Nanobody variants against copper resistance protein C

The target was copper resistance protein C from Enterobacterales: MNSNMSKRFIATALLMAGLAINQQAQAHAHLESASPANQSMVETSPKQLILSFSEGVEPAFSGVELKDGGSKTIATGEATVDPADKKKMIIPLSTPLAQGKYEVDWHAVAEDGHKTKGSYEFNVK

The starting binder was a nanobody: EVQLVESGGGLVQPGGSLRLSCAASGRTDSIVDMAWYRQAPGKGRELVAGITRGGSTKYADSVKGRFTISRDNAKNTLYLQMNSLRPEDTAVYYCVALAASPGLSLDESGPFVIYWGQGTLVTVSS

Predicted complex (target, then binder):
Amino acid sequence: MNSNMSKRFIATALLMAGLAINQQAQAHAHLESASPANQSMVETSPKQLILSFSEGVEPAFSGVELKDGGSKTIATGEATVDPADKKKMIIPLSTPLAQGKYEVDWHAVAEDGHKTKGSYEFNVK
Amino acid sequence: EVQLVESGGGLVQPGGSLRLSCAASGRTDSIVDMAWYRQAPGKGRELVAGITRGGSTKYADSVKGRFTISRDNAKNTLYLQMNSLRPEDTAVYYCVALAASPGLSLDESGPFVIYWGQGTLVTVSS
């Protein structure tokens, strides 16, 4: 009993330490938050997407692809970076989004050249 | 390594045109996207236009309809056609390229390198 619990606890601690080290090693431009937020439900169509990264990103090489629940690409405005905060990427939406689920596939290039990508989703009521 | 050399800058009157060129050399097969940035005196660098490897383009609002970015992959050359030039277009124009590090495929996440040219001066004045 005690030796097994001690072995499980030690293995868990090592796994958590390994996860922390891996997260630090991948600390170039990764998505920290978004508006609308990941897995959120918004009452009305947003007028823009805002993606906030851990580092400044290059607008020439960064962007998103917005997809509806049928995986159909939805047209967006061109990605820009907030002049007051280079960590914020702004995607205008000129056409209101219909009710449904949306997937945001993003890619970002940090100012140091590291390219990252990921995805998140939100819903419009 | 990628090297970028701009040319075509100069003095032009308002309403005139210039064509900038950027010759890329070195590991040109590693280049995915290219862009033109500019920096006016006393200001930060700003994106003017970008073009992907597949030919999709984007433009700053201030140059839409006046400037055209293009690339010739056979010659490894990036172009910027600038028409209807205005005094506020006066700046040093930089060619910029995003390239994959050796061994990284063009579609992977990971270390890319941003290469900058030395810049070419465009002056729009009467």

All structures and effects on binding described here came from a model's predictions, and none was measured.

The first step put leucine in place of Lys58 in CDR2 and aspartate in place of Phe112 in CDR3 (numbering each chain sequentially). Lys58 had hydrogen-bonded to the backbone of target Pro59 and Ser62 and rested against target Glu78. Phe112 had made a backbone-to-backbone hydrogen bond with target Gly113 and lain against target Lys115. The pair was predicted to weaken binding greatly. The variant could not be placed reliably on the target. Leucine cannot make lysine's side-chain bonds and aspartate lacks a broad packing surface, so either edit could have been responsible.

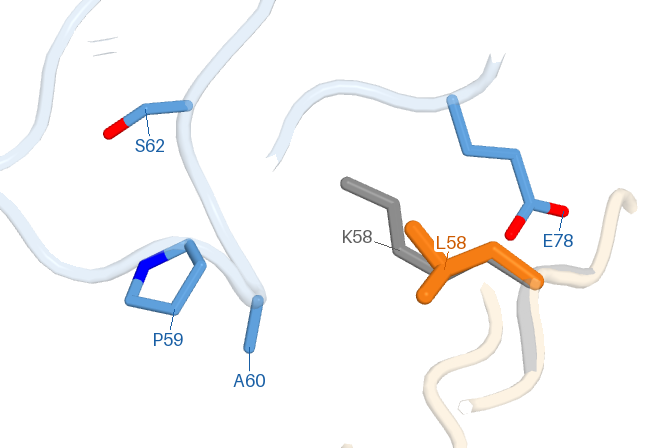
Leucine in place of Lys58, overlaid on the parent's pose, with the old side chain gray, the new one orange, and target Pro59, Ala60, Ser62 and Glu78 blue. Each close-up shows one of several predicted models, with close polar atoms joined by dashes; some don't hold up in repeat predictions, and the text doesn't count them.

Step two put asparagine in place of Asp33, a CDR1 residue lying against target Phe61, and leucine in place of Phe112, beside target Gly113 and Lys115. This variant was expected to be a much weaker binder, and it had no dependable bound position. Both edits looked mild, but one removed a charge and the other an aromatic ring, and their effects could not be separated.

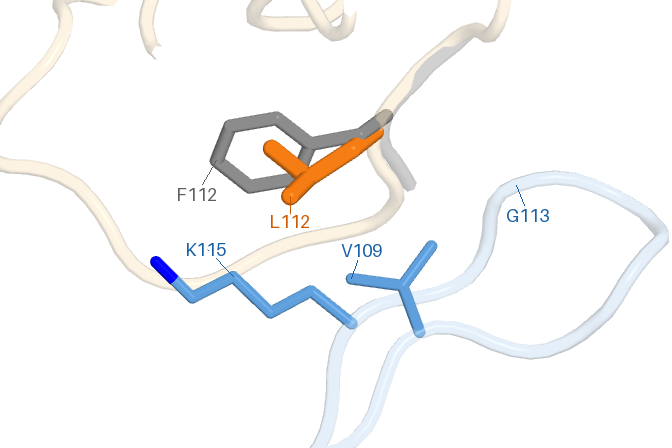
Leucine in place of Phe112, overlaid on the parent's pose near target Val109, Gly113 and Lys115.

Next came leucine in place of Ala35 in CDR1, which had touched target Phe61, and alanine in place of Gly110 in CDR3, whose backbone had bonded to that of target Lys115. The predicted effect was strongly negative, and the complex was too uncertain to assign contacts. Leucine may have crowded the target's ring, or alanine may have resisted a backbone shape that glycine adopts easily.

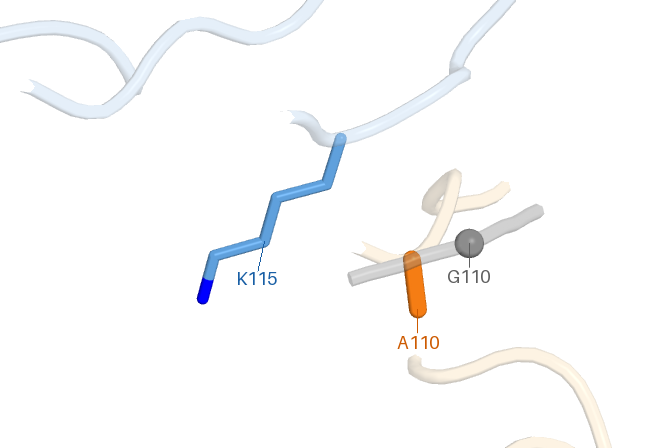
Alanine in place of Gly110, overlaid on the parent's pose beside target Lys115.

Step four made two CDR3 edits: valine in place of Ala97, which had grazed target Phe61, and valine in place of Ile114, which had rested on target Gly113. They were predicted to impair binding. No trustworthy arrangement emerged, so I could only suspect that the added branch disturbed the base of the loop or that the shortened side chain covered less of the target.

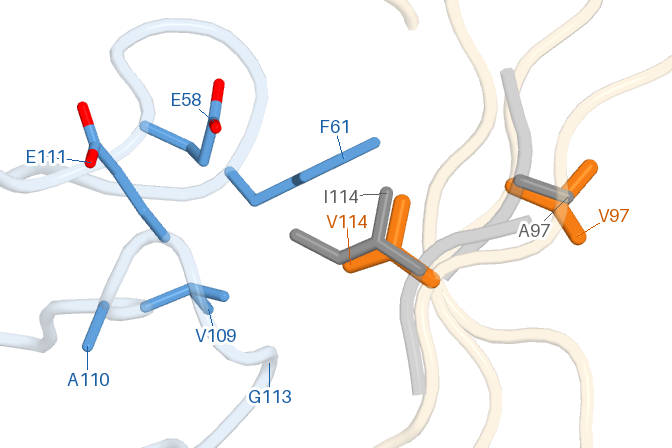
Valines in place of Ala97 and Ile114, with target residues including Glu58, Phe61 and Gly113.

Step five put glutamate in place of both Leu106 and Ser109 in CDR3. Leu106 had only brushed target Lys115, and Ser109 had been in similarly faint contact with target Lys115, Thr116 and Lys117. The edits were predicted to strengthen binding greatly, and the variant became the parent sequence. Glu106 hydrogen-bonded through its backbone to target Lys115, while Glu109 settled against target Thr116 and Lys117 and bonded to the latter's backbone. Acidic side chains plausibly suited a strand bearing two lysines, although no salt bridge appeared at either position and neither edit was tested alone.

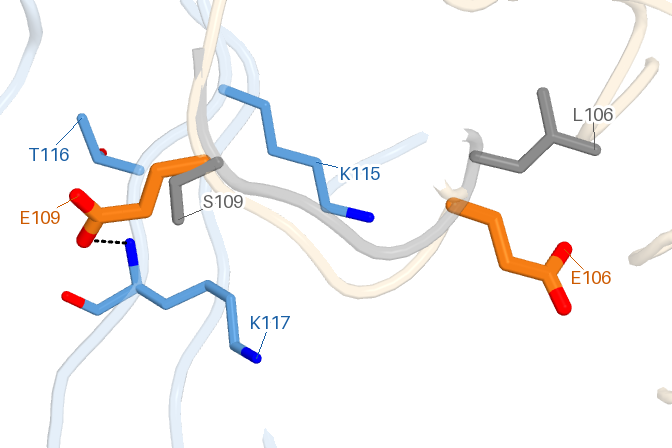
Glutamates in place of Leu106 and Ser109, with target Lys115, Thr116 and Lys117.

On this parent sequence, step six put lysine in place of both Val96 and Ala97. The valine had packed against target Phe61, which the alanine only just reached. The result was expected to be a far weaker binder, and its position on the target was unresolved. Two long, charged side chains were probably hard to accommodate at the base of CDR3, next to a hydrophobic ring.

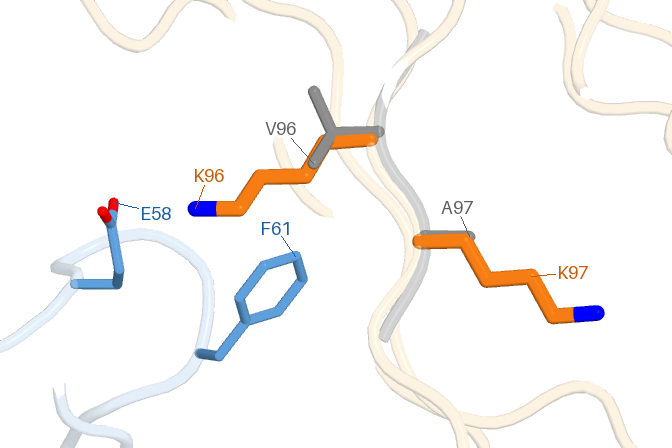
Lysines in place of Val96 and Ala97, overlaid on the parent's pose near target Glu58 and Phe61.

Step seven tried isoleucine in place of Asp33, against target Phe61, and threonine in place of Phe112, against target Gly113 and Lys115. This was predicted to impair binding severely, and no reliable complex was obtained. Isoleucine might seem a natural neighbour for a phenyl ring, but any benefit may have been outweighed by its branched shape or by the loss of the binder's own ring.

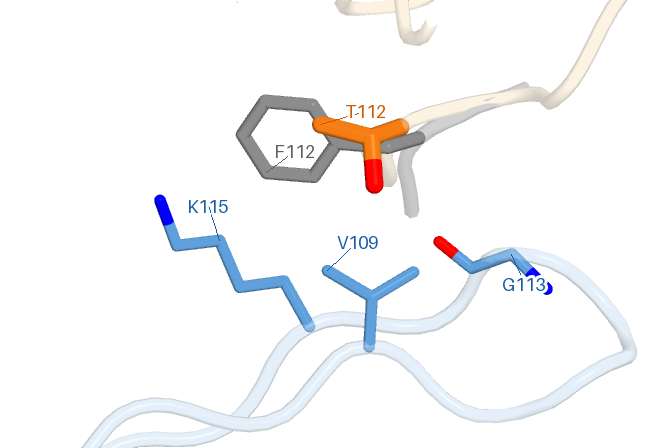
Threonine in place of Phe112, overlaid on the parent's pose near target Val109, Gly113 and Lys115.

Step eight put proline in place of Ser101, which had no persistent target contact, and asparagine in place of Val113, which had skimmed target Gly113. The predicted effect was positive, and both CDR3 edits joined the glutamates in the parent sequence. Neither new residue touched the target consistently, so their contacts did not explain the gain. Proline may have stiffened the loop in a useful shape, or asparagine may have suited an exposed position.

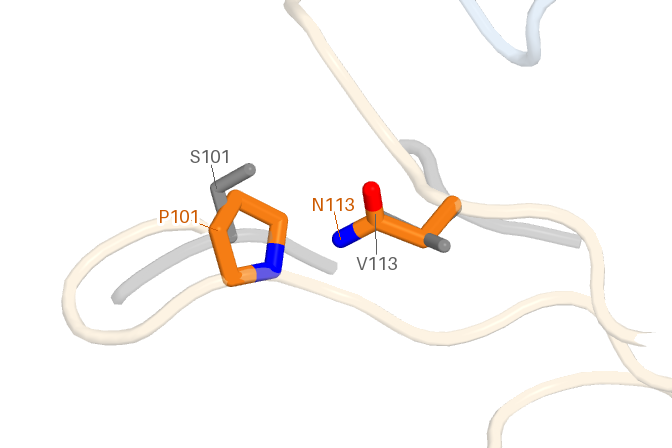
Proline in place of Ser101 and asparagine in place of Val113, with no target residue near enough to draw.

Step nine put asparagine in place of Lys58, which had bonded to target Pro59 and Ser62, and glutamine in place of Phe112, the partner of target Gly113 and Lys115. Binding was predicted to weaken sharply. Gln112 kept the old contacts, but Asn58 lost both hydrogen bonds and retained only its contact with target Glu78. Two other contacts of the parent sequence also vanished: the bond from framework Tyr37 to the backbone of target Ala60, and the packing of binder Ile114 against target Phe61. Asparagine was probably too short to reach the target loop, though glutamine may have contributed too.

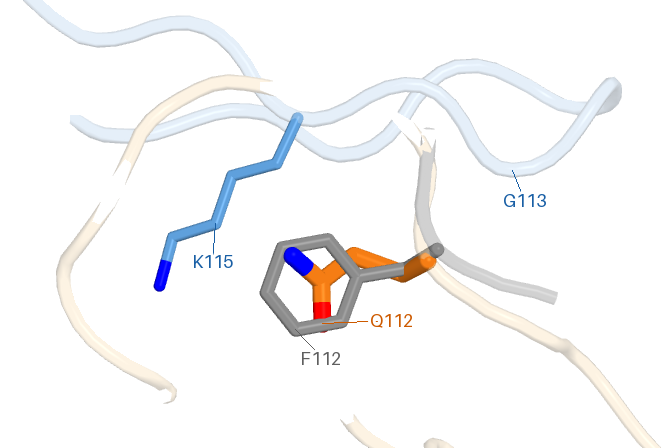
Glutamine in place of Phe112, with target Gly113 and Lys115.

In step ten, aspartate in place of Ser105, a CDR3 residue without lasting target contact, accompanied tyrosine in place of Phe112, next to target Gly113 and Lys115. The predicted effect was about neutral, and the parent sequence was retained. Asp105 found no steady partner, while Tyr112 preserved both the backbone bond and the packing, as seemed reasonable for so similar a ring.

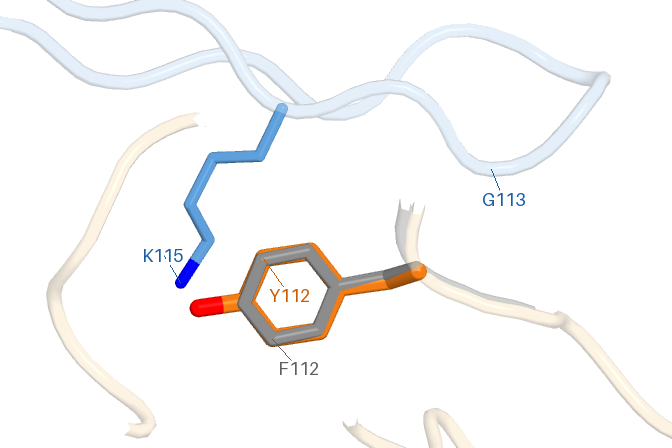
Tyrosine in place of Phe112, with target Gly113 and Lys115.

Step eleven paired tyrosine in place of Phe112 with glutamate in place of Asp107, a CDR3 residue whose backbone had bonded to target Lys117. Predicted binding was essentially unchanged, and neither edit was kept. Both positions held their contacts. The extra methylene was probably tolerated because the charge stayed the same and the bond came from the main chain.

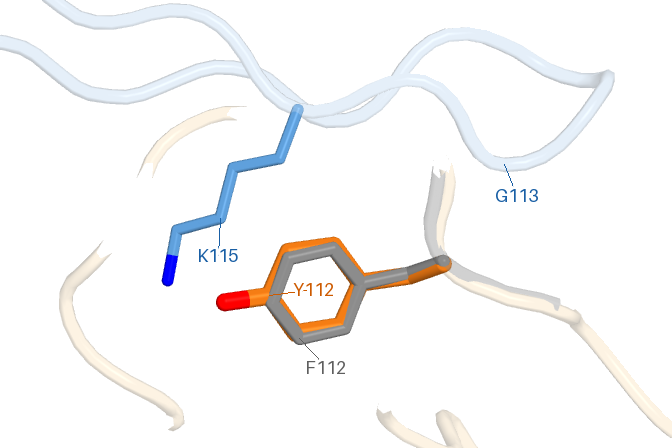
Tyrosine in place of Phe112, beside target Gly113 and Lys115.

Step twelve introduced tryptophan in place of Ala35 and threonine in place of Pro111 in CDR3. In the parent sequence, the alanine lightly touched target Ala60 and Phe61, and the proline just reached target Gly113 and His114. The variant was expected to be a much weaker binder. Trp35 lay against both its target neighbours and bonded to the backbone of target Ala60, and Thr111 bonded to target His114. However, binder Tyr37 and Lys58 lost their bonds to the backbone of target Pro59, Ala60 and Ser62. The bulky indole may have gained its contacts by displacing more valuable ones, and removing proline may have loosened CDR3.

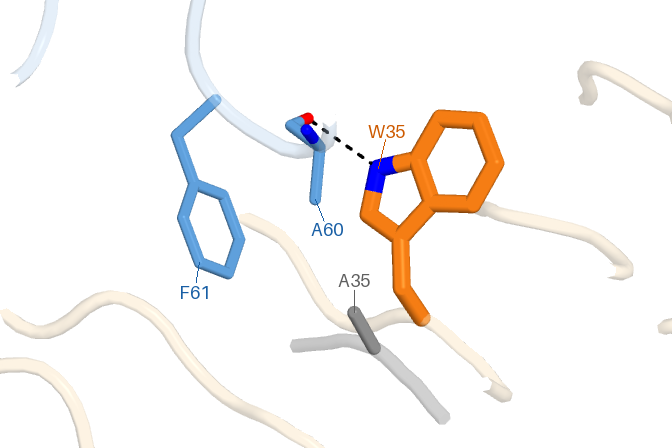
Tryptophan in place of Ala35, with target Ala60 and Phe61.

Step thirteen combined asparagine in place of Thr57, a CDR2 residue in marginal contact with target Glu78, and tyrosine in place of Phe112. It was expected to bind about as well as the parent sequence, which stayed in use. Asn57 remained at the fringe of the interface, where little was probably at stake, and Tyr112 again held target Gly113 and Lys115.

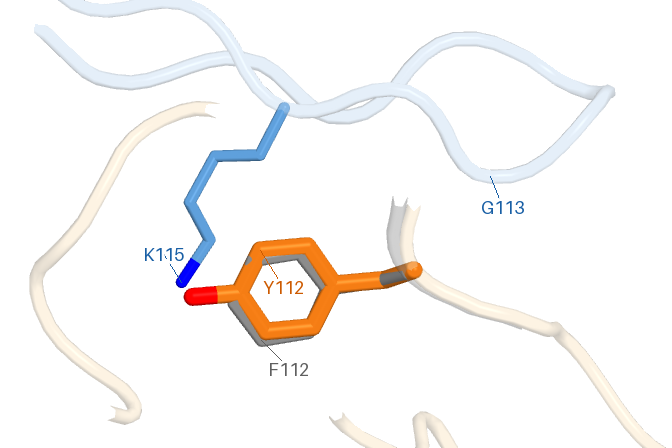
Target Gly113 and Lys115 alongside tyrosine in place of binder Phe112.

Step fourteen put methionine in place of Asp33, the neighbour of target Phe61, and leucine in place of Phe112, which had lain along target Lys115. The predicted effect was large and negative, with no credible bound geometry. Like isoleucine earlier, a hydrophobic residue at binder position 33 failed to make up for the missing ring, and it may have done harm of its own.

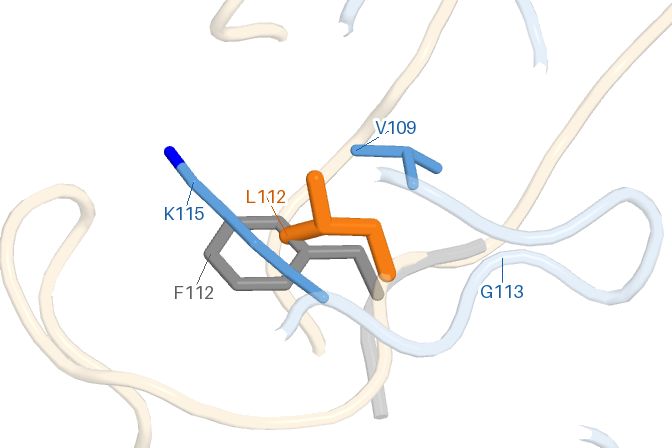
Leucine in place of Phe112, superimposed on the parent's pose with target Val109, Gly113 and Lys115.

Step fifteen brought tryptophan in place of Glu109, which had engaged target Thr116 and Lys117, and threonine in place of Pro111, at the edge of target Gly113 and His114. These edits were predicted to impair binding greatly. Trp109 still touched target Thr116 but lost both the packing and the hydrogen bond with target Lys117, and binder Ile114 no longer packed against target Phe61. Thr111 again bonded to target His114. The result fitted a useful role for the glutamate, but both variants carrying Thr111 fared badly, so losing the proline may also have mattered.

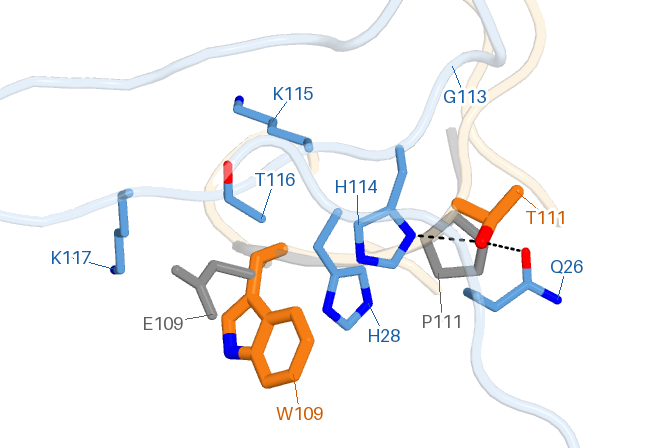
Tryptophan in place of Glu109 and threonine in place of Pro111, with target residues including His114, Thr116 and Lys117.

Step sixteen put serine in place of Asp29, a CDR1 residue with no stable target contact, together with tyrosine in place of Phe112. No appreciable change in binding was predicted, and the parent sequence stood. Ser29 likewise had no regular partner, and Tyr112 kept the contacts with target Gly113 and Lys115, suggesting that the interface was little disturbed.

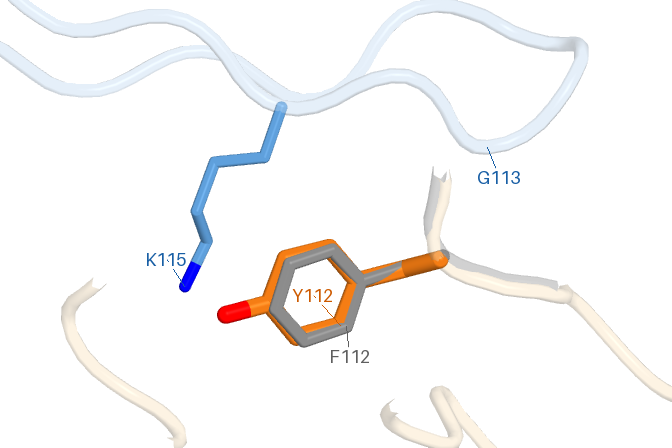
Tyrosine in place of Phe112, shown next to target Gly113 and Lys115.

Step seventeen put arginine in place of Tyr59 in CDR2, whose backbone had bonded to target Glu78, and leucine in place of Phe112, beside target Gly113 and Lys115. The pair was predicted to weaken binding and was not kept. Leu112 preserved the local contacts, but Arg59 only brushed target Glu78, and binder Ile114 lost its packing against target Phe61. Either loss could have contributed. The decline was smaller than when the same leucine accompanied Met33, hinting that replacing Asp33 had carried its own cost.

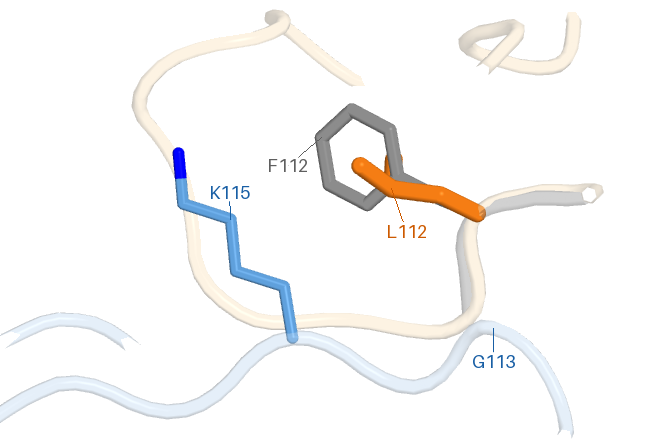
Leucine in place of Phe112, with target Gly113 and Lys115.

The best design overall was the one from step eight, carrying Pro101, Glu106, Glu109 and Asn113. Its interface was modelled with confidence, and it was expected to be a much stronger binder than the starting nanobody. Its sequence was: EVQLVESGGGLVQPGGSLRLSCAASGRTDSIVDMAWYRQAPGKGRELVAGITRGGSTKYADSVKGRFTISRDNAKNTLYLQMNSLRPEDTAVYYCVALAAPPGLSEDEEGPFNIYWGQGTLVTVSS

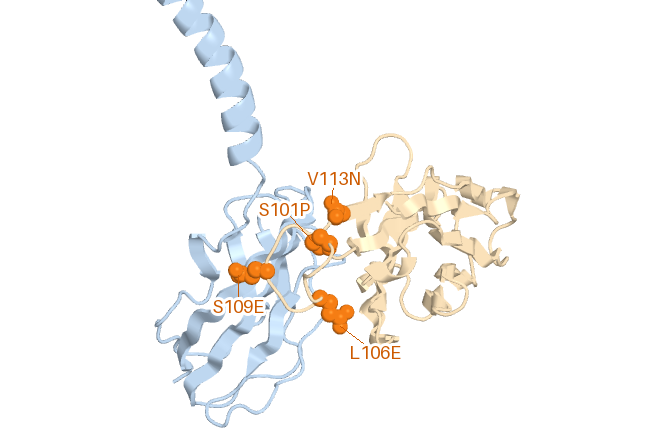
The whole final complex, with the target pale blue, the binder pale orange, and side chains that differ from the start as orange spheres.

Taken together, the predictions favored a binder that held two parts of the target. The first was the target loop from Glu58 to Ser62. Binder Asp33, Val96, Leu98 and Ile114 surrounded target Phe61, framework Leu47 covered target Pro59 and Ala60, and binder Tyr37 and Lys58 supplied hydrogen bonds, with the backbone of binder Tyr59 bonding to target Glu78 nearby. Here the preferred binder kept aliphatic side chains at 96, 98 and 114, aspartate at 33, small residues at 35 and 97, and a long hydrogen-bond donor at 58.

The second was the target strand from Gly113 to Lys117, which CDR3 held largely through backbone bonds from positions 106, 107, 110 and 112. Here the predictions favored a binder with glutamates at 106 and 109, either acidic residue at 107, glycine and proline at 110 and 111, and phenylalanine or tyrosine at 112, supported by the pair Pro101 and Asn113. They disfavored variants that added bulk or positive charge around target Phe61, removed the binder's ring at 112, or gained new contacts at the expense of existing bonds to the target backbone. Because every step made two edits, each preference for a single position remained an inference.